Mutational analysis of an antibody Fv modelled against translation initiation factor IF-1 1

The target is translation initiation factor IF-1 1, with the sequence: MSKEDMIELEGVVIEMLPESRFRVRLDNNMEILAYGSGKMKMHRIRVLLGDRVTVEMSPYDLTKGRINFRHPTANPGAGPRPSHHHRR

The starting Fv, numbered sequentially along its heavy (H:) and light (L:) chains, is: VH: QVQLVQSGAEVKKPGASVKVSCKASGYNFALYDVHWVRQAPGQGLEWMGRISPLGNVIKYAPRLQDRVTMTRDTSTSTVYMELSSLRSEDTAVYYCARQARLSMAYWGQGTTVTVSS VL: DVVMTQSPLSLPVTLGQPASISCKSSQSLDHDGGKILLNWFQQRPGQSPRRLIYWVSKRASGVPDRFSGSGSGTDFTLKISRVEAEDVGVYYCMQNFYFPGTFGQGTRLEIK

Co-folded model of the target and the binder:
Amino acid sequence: MSKEDMIELEGVVIEMLPESRFRVRLDNNMEILAYGSGKMKMHRIRVLLGDRVTVEMSPYDLTKGRINFRHPTANPGAGPRPSHHHRR
Amino acid sequence: QVQLVQSGAEVKKPGASVKVSCKASGYNFALYDVHWVRQAPGQGLEWMGRISPLGNVIKYAPRLQDRVTMTRDTSTSTVYMELSSLRSEDTAVYYCARQARLSMAYWGQGTTVTVSS
Amino acid sequence: DVVMTQSPLSLPVTLGQPASISCKSSQSLDHDGGKILLNWFQQRPGQSPRRLIYWVSKRASGVPDRFSGSGSGTDFTLKISRVEAEDVGVYYCMQNFYFPGTFGQGTRLEIK
Repeated sequence: MSKEDMIELEGVVIEMLPESRFRVRLDNNMEILAYGSGKMKMHRIRVLLGDRVTVEMSPYDLTKGRINFRHPTANPGAGPRPSHHHRR
Repeated sequence: QVQLVQSGAEVKKPGASVKVSCKASGYNFALYDVHWVRQAPGQGLEWMGRISPLGNVIKYAPRLQDRVTMTRDTSTSTVYMELSSLRSEDTAVYYCARQARLSMAYWGQGTTVTVSS
Repeated sequence: DVVMTQSPLSLPVTLGQPASISCKSSQSLDHDGGKILLNWFQQRPGQSPRRLIYWVSKRASGVPDRFSGSGSGTDFTLKISRVEAEDVGVYYCMQNFYFPGTFGQGTRLEIK
């Protein structure tokens, strides 16, 4: 499987965990442990509870993965999600 | 090898419905979104919607949401797009495409749908 | 909906010469959630579209290195360093960040 064909599943962050870890409920109803990679620090991907994310997963372990994208809010036509450090 | 094989050409009258199939092979069908895109004769591409791997999350283009239905059947590795209340402007080639990297990476061969009285 | 505007719409090019296609979005595609979701597709005459570029600048598998993409914000560019006969076709940019995903109107590349 080439790198561009990595498994990527969409879901919602349902729990924030220490050390940049997150519990995500995927659209296939699996709950998985998701984590930030060193590349998240480089790209400054900020993830909060309730965010819709895409998780990159290995075909050899579908119970955990790496968050590689945060989707914009569900409001159609809204601009890109600005940085909102004051969100709780 | 990823393959998406679509059903054959259709000729329909205005007001009818059409259901196009897209049979997938060469990958784990339950792990990837599928998109539908159409192209009217001599025109550009129009995104119609996408359906999640198990069919529980579906996003339809707002212009079509009242008339389009997307479904999937995991047992046959097939995705379906149904467009109802057909009009002559729905004459187009309809494509399915498997997602990778939040992008349409692999495309079916296309299905020509002709709507004429 | 985000409008994607391509220029030129028709691009006659001499074999072996470079080609450049512009794509402008009506809203900035910049964001802090990951990669910028700007794609380029090629459609050769009589064929299905083929993905060329994703994430602004990443070539899809099997795409020759004479194709390159760049840009940010609202301005994006596809370049072909040396046009070959097999490059004839229509090129589309597409954004998939804002709902719904939208394509540019297409640029028809021809060999003159």

Binding has not been measured, and all structures and effects described here are computational predictions.

The first mutant combines R to K at position H:50 with N to R at position H:56, and it ranks worse than the starting sequence, its parent. In that parent's CDR-H2, H:R50 forms a salt bridge with target E10, and H:N56 hydrogen-bonds to the backbone of target D27. The mutant cannot be placed reliably on the target, and neither mutation can be blamed individually.

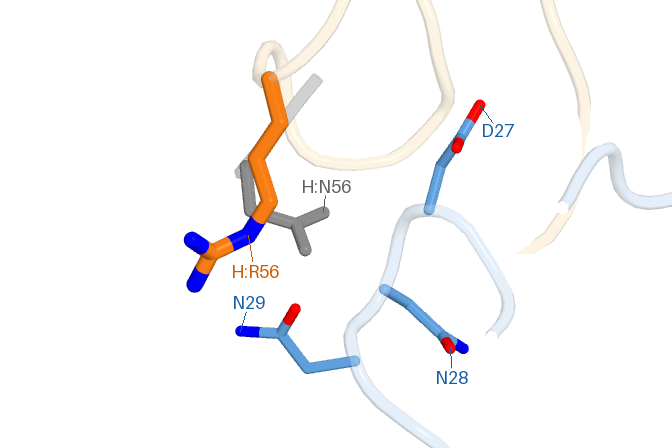
N to R at position H:56, with the old side chain in gray, the new one in orange and target D27, N28 and N29 in blue. In every panel, a dashed line is a polar contact in that particular model; the description keeps to bonds found in a majority of the models.

Changing L to F at position H:102 is computed to be strongly unfavorable. This CDR-H3 leucine rests against target F69 and H71. A larger, more rigid ring may not fit beside them, although the mutant yields no dependable structure to confirm this.

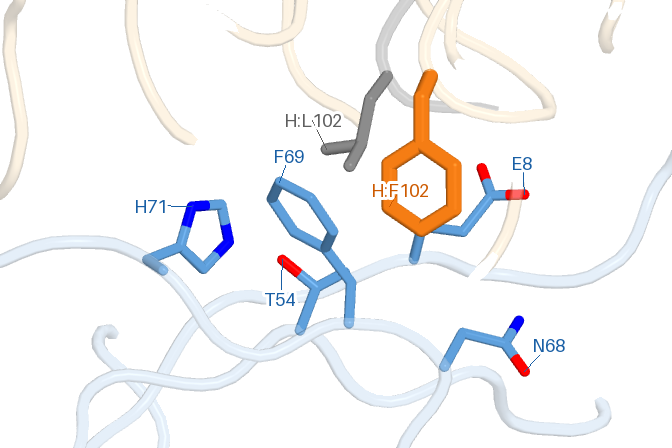
L to F at position H:102, beside target T54, F69 and H71.

With Y to I at position L:98, the Fv ranks far worse. The CDR-L3 tyrosine lies against target P80, a common pairing of aromatic and proline rings. Branched isoleucine offers no comparable flat face, which may account for the loss, but its placement is uncertain.

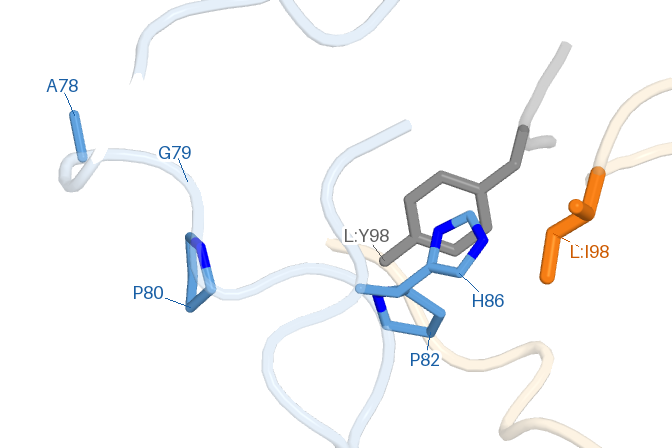
Y to I at position L:98, near target G79, P80 and P82.

The mutation of R to T at position H:101 is predicted to diminish binding. From CDR-H3, the arginine forms salt bridges with target E8 and E56, leans on E4 and hydrogen-bonds to the K3 backbone. Threonine keeps a main-chain hydrogen bond to E8 and touches K3, but loses both bridges. The Fv shifts, and new contacts from H:R98, H:Q99 and H:A100 apparently cannot replace a positive charge on this acidic surface.

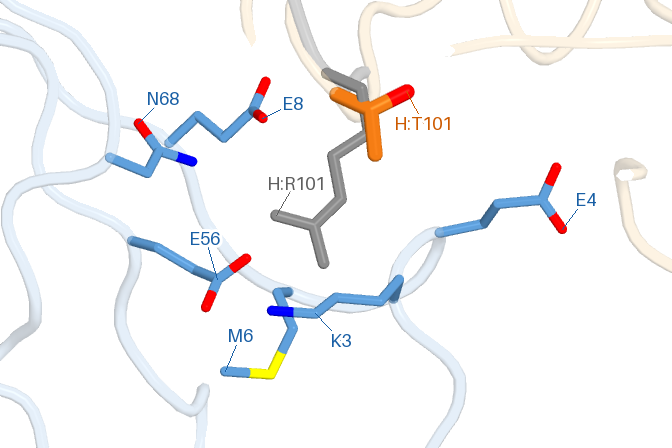
R to T at position H:101, among target K3, E4, E8 and E56.

A mutant carrying G to F at position L:33 ranks worse than the parent sequence. This CDR-L1 glycine makes a hydrogen bond with target R70, main chain to main chain. A bulky ring could hinder so close an approach, though the mutant complex is too uncertain to interpret.

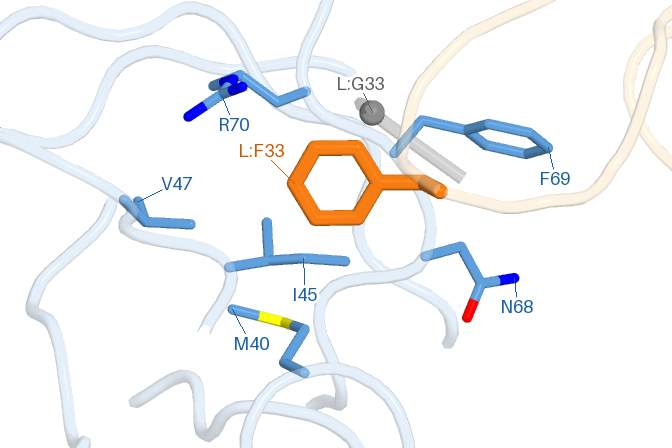
G to F at position L:33, with target I45, F69 and R70.

At the same site, G to S at position L:33 is computed to be strongly unfavorable. No reliable model shows whether the bond to target R70 survives. Since serine fares worse than phenylalanine, bulk alone is a poor explanation, and the loop may instead benefit from glycine's conformational freedom.

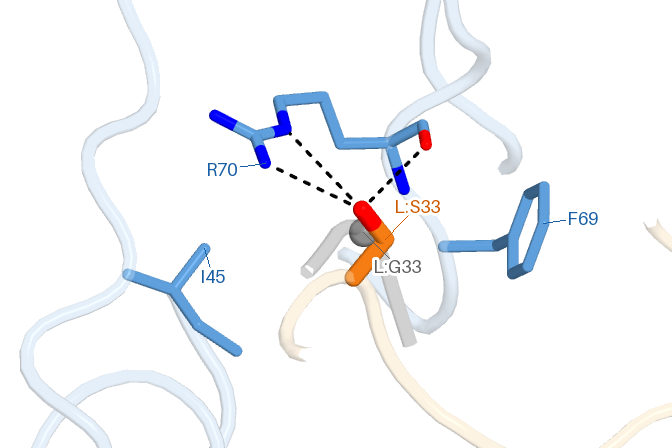
G to S at position L:33, beside target I45, F69 and R70.

Mutating Y to R at position L:98 is predicted to diminish binding. The contact with target P80 disappears, and arginine finds no lasting partner. As the Fv repositions, H:L102 reaches target T54, but L:D32 loses its backbone hydrogen bond to target R70. Together with the isoleucine result, this suggests that an aromatic ring suits the site in this parent sequence.

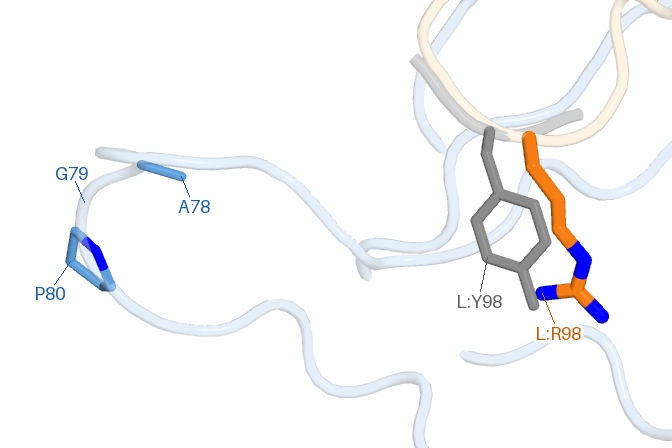
Y to R at position L:98, near target A78, G79 and P80.

The mutant with G to I at position L:34 ranks far worse. The glycine only grazes target I45, N68 and F69, so its contacts explain little, and the mutant has no well-defined binding mode. A β-branched residue may strain the loop or crowd the target.

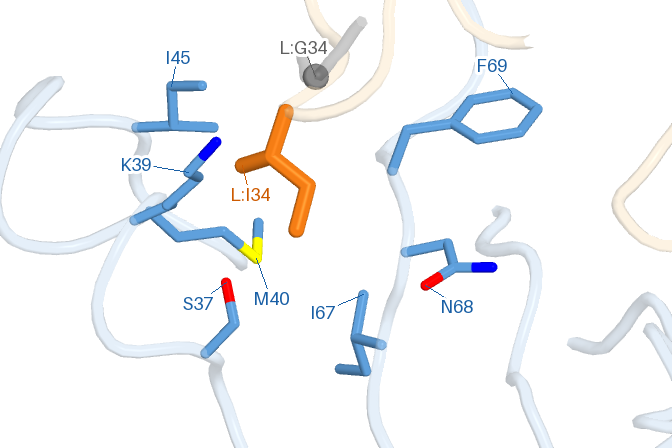
G to I at position L:34, with target K39, I45, N68 and F69.

Changing F to Y at position L:97 is computed to be favorable, and this mutant becomes the parent sequence. Phenylalanine sits against target F69, P72 and P80, and tyrosine retains the F69 and P72 contacts. The Fv shifts, bringing H:R101 against target K3 and E8. The added hydroxyl has no evident hydrogen-bond partner on the target, so the benefit may come from this repositioning.

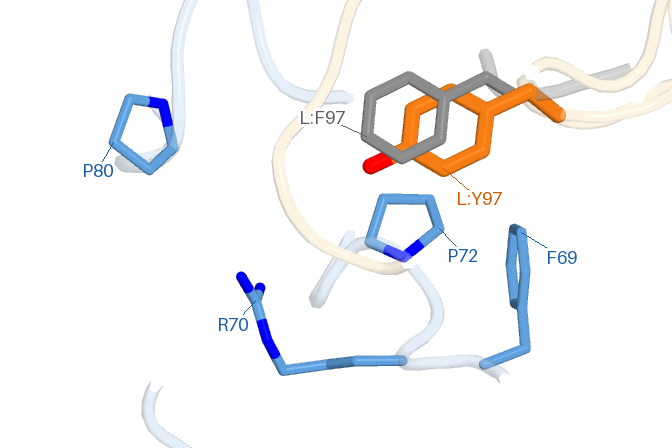
F to Y at position L:97, beside target F69, P72 and P80.

Introduced into the new parent sequence, G to S at position L:33 ranks far worse. Serine preserves the main-chain bond to target R70 and adds hydrogen bonds and packing with the same residue. Elsewhere, H:L102 trades target H71 for T54, and H:R101 no longer packs against target E8. These changes in CDR-H3 may outweigh the local gain.

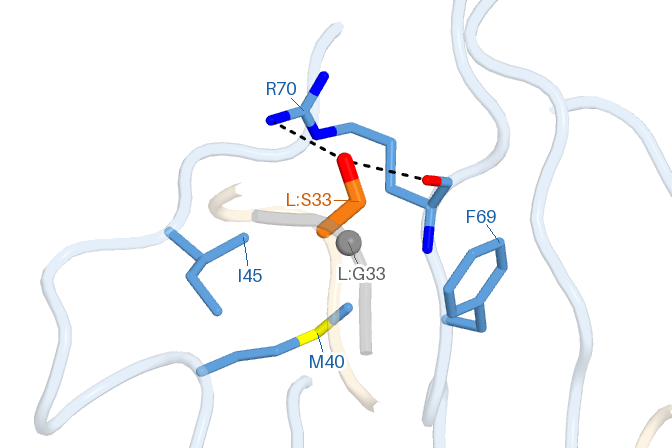
G to S at position L:33, with target M40, I45, F69 and R70.

Pairing G to P at position L:33 with G to E at position L:34 is predicted to diminish binding. Proline touches target H43 in place of the bond to R70, while glutamate forms a salt bridge with target K39 where glycine made only glancing contacts. The Fv moves, separating H:R101 from target E56, H:L102 from target H71 and L:H31 from target F69. The new bridge seems insufficient to offset these losses, although the two mutations cannot be judged separately.

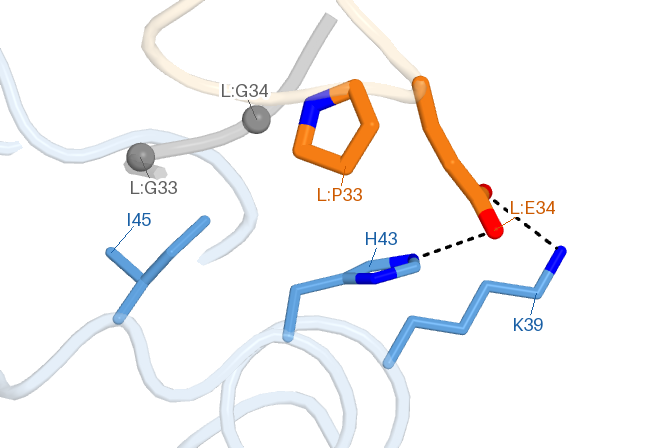
G to P at position L:33 and G to E at position L:34, near target K39, H43 and I45, with the old binder superposed on the new pose.

Together, R to Y at position H:98 and R to H at position L:59 are computed to be unfavorable. H:R98 forms a salt bridge with target D5, whereas L:R59 merely brushes target E4, and neither replacement holds a contact. H:R101 and H:L102 also lose some packing, though the latter gains a backbone hydrogen bond to target E8. The missing salt bridge is a plausible cause, but no mutant isolates it.

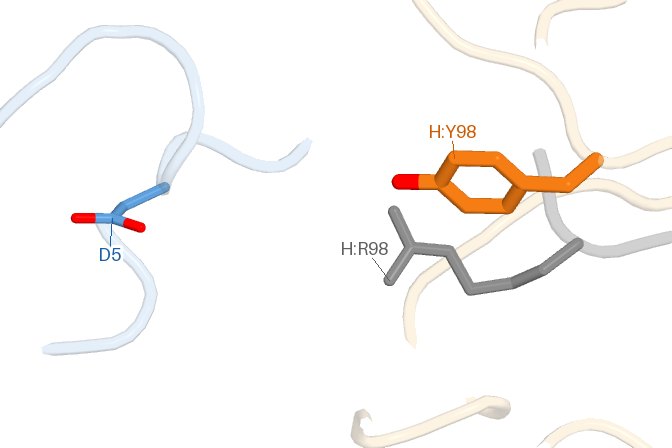
R to Y at position H:98, beside target D5.

A double mutant, D to W at position L:32 and S to Y at position L:61, ranks far worse. In the parent sequence, L:D32 holds target R70 through a salt bridge and a backbone hydrogen bond, and the L:S61 backbone bonds to target E4. Either the lost charge or the added bulk could be responsible, and there is no trustworthy mutant structure to distinguish them.

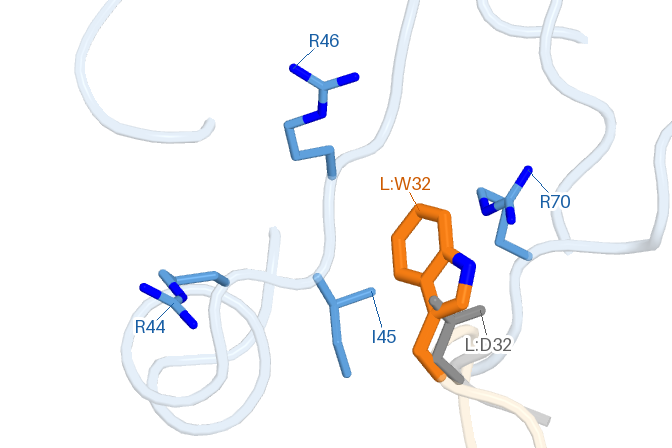
D to W at position L:32, near target R44, I45, R46 and R70.

Combining D to Y at position H:33 with G to S at position L:33 is predicted to boost binding, and both mutations pass into the parent sequence. H:D33 has no stable contact, and in the starting complex it lies near the like charge of target E10. Tyrosine removes that charge, packs against target L9 and E10, and hydrogen-bonds to target D27 and the E10 backbone. L:S33 again adds bonds to target R70. Because serine alone ranks far worse in the same background, the tyrosine probably drives the gain, and whether serine helps alongside it is unknown.

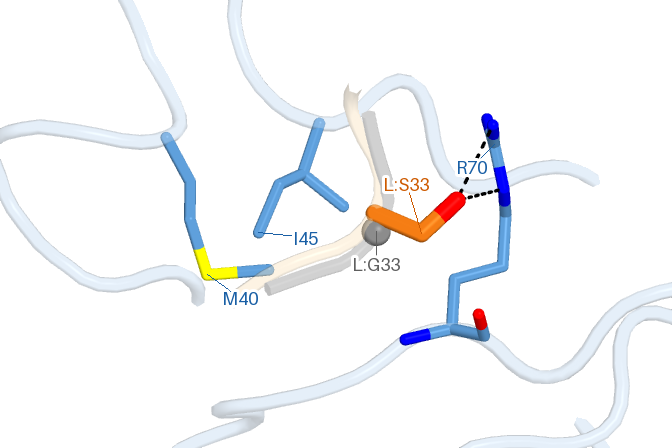
G to S at position L:33 in the double mutant, with target M40, I45 and R70.

With A to Y at position H:100, the Fv ranks better, and the mutation is retained. Alanine scarcely reaches target E4 and E8, whereas tyrosine lies along target D5 and M6 and hydrogen-bonds to the M6 backbone, as H:Y32 now also does. These gains appear to outweigh the loss of the H:R101 hydrogen bond to target K3 and of the links from L:R51 and L:S61 to target E4.

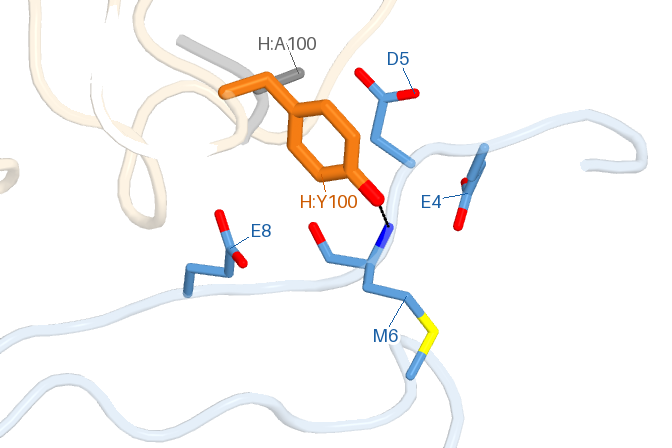
A to Y at position H:100, beside target E4, D5, M6 and E8.

The best design overall carries H:Y33, H:Y100, L:S33 and L:Y97. It ranks far better than the starting Fv, and its interface is predicted with moderate confidence. Its sequence is: VH: QVQLVQSGAEVKKPGASVKVSCKASGYNFALYYVHWVRQAPGQGLEWMGRISPLGNVIKYAPRLQDRVTMTRDTSTSTVYMELSSLRSEDTAVYYCARQYRLSMAYWGQGTTVTVSS VL: DVVMTQSPLSLPVTLGQPASISCKSSQSLDHDSGKILLNWFQQRPGQSPRRLIYWVSKRASGVPDRFSGSGSGTDFTLKISRVEAEDVGVYYCMQNYYFPGTFGQGTRLEIK

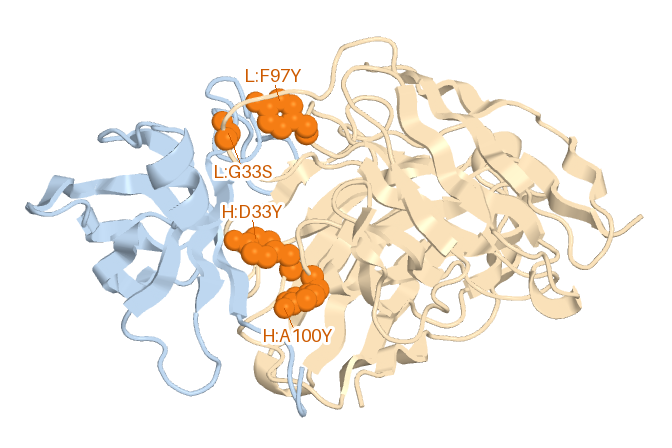
The final complex, with the target in pale blue, the Fv in pale orange and the side chains that differ from the start as orange spheres.

Against this target, the predictions favor a binder that complements its charges. Arginines at H:50, H:98 and H:101 meet target E10, D5 and the E8 and E56 pair, respectively, while L:D32 meets target R70, although only H:101 is tested in isolation. They also favor tyrosine at H:33 and H:100, where a ring can both pack against the target's N-terminal stretch and hydrogen-bond to its backbone. Around target F69, H71 and P72, the preferred residues are leucine at H:102 and tyrosine at L:97, and the adjacent L:98 is best left as tyrosine.

The predictions disfavor removing the paired charges, enlarging H:102 to phenylalanine and replacing the glycines at L:33 and L:34, with L:S33 accepted only in the company of H:Y33. Extra contacts in CDR-L1 are not sufficient in themselves, and appear to be a poor trade when CDR-H3 loses its hold on the target.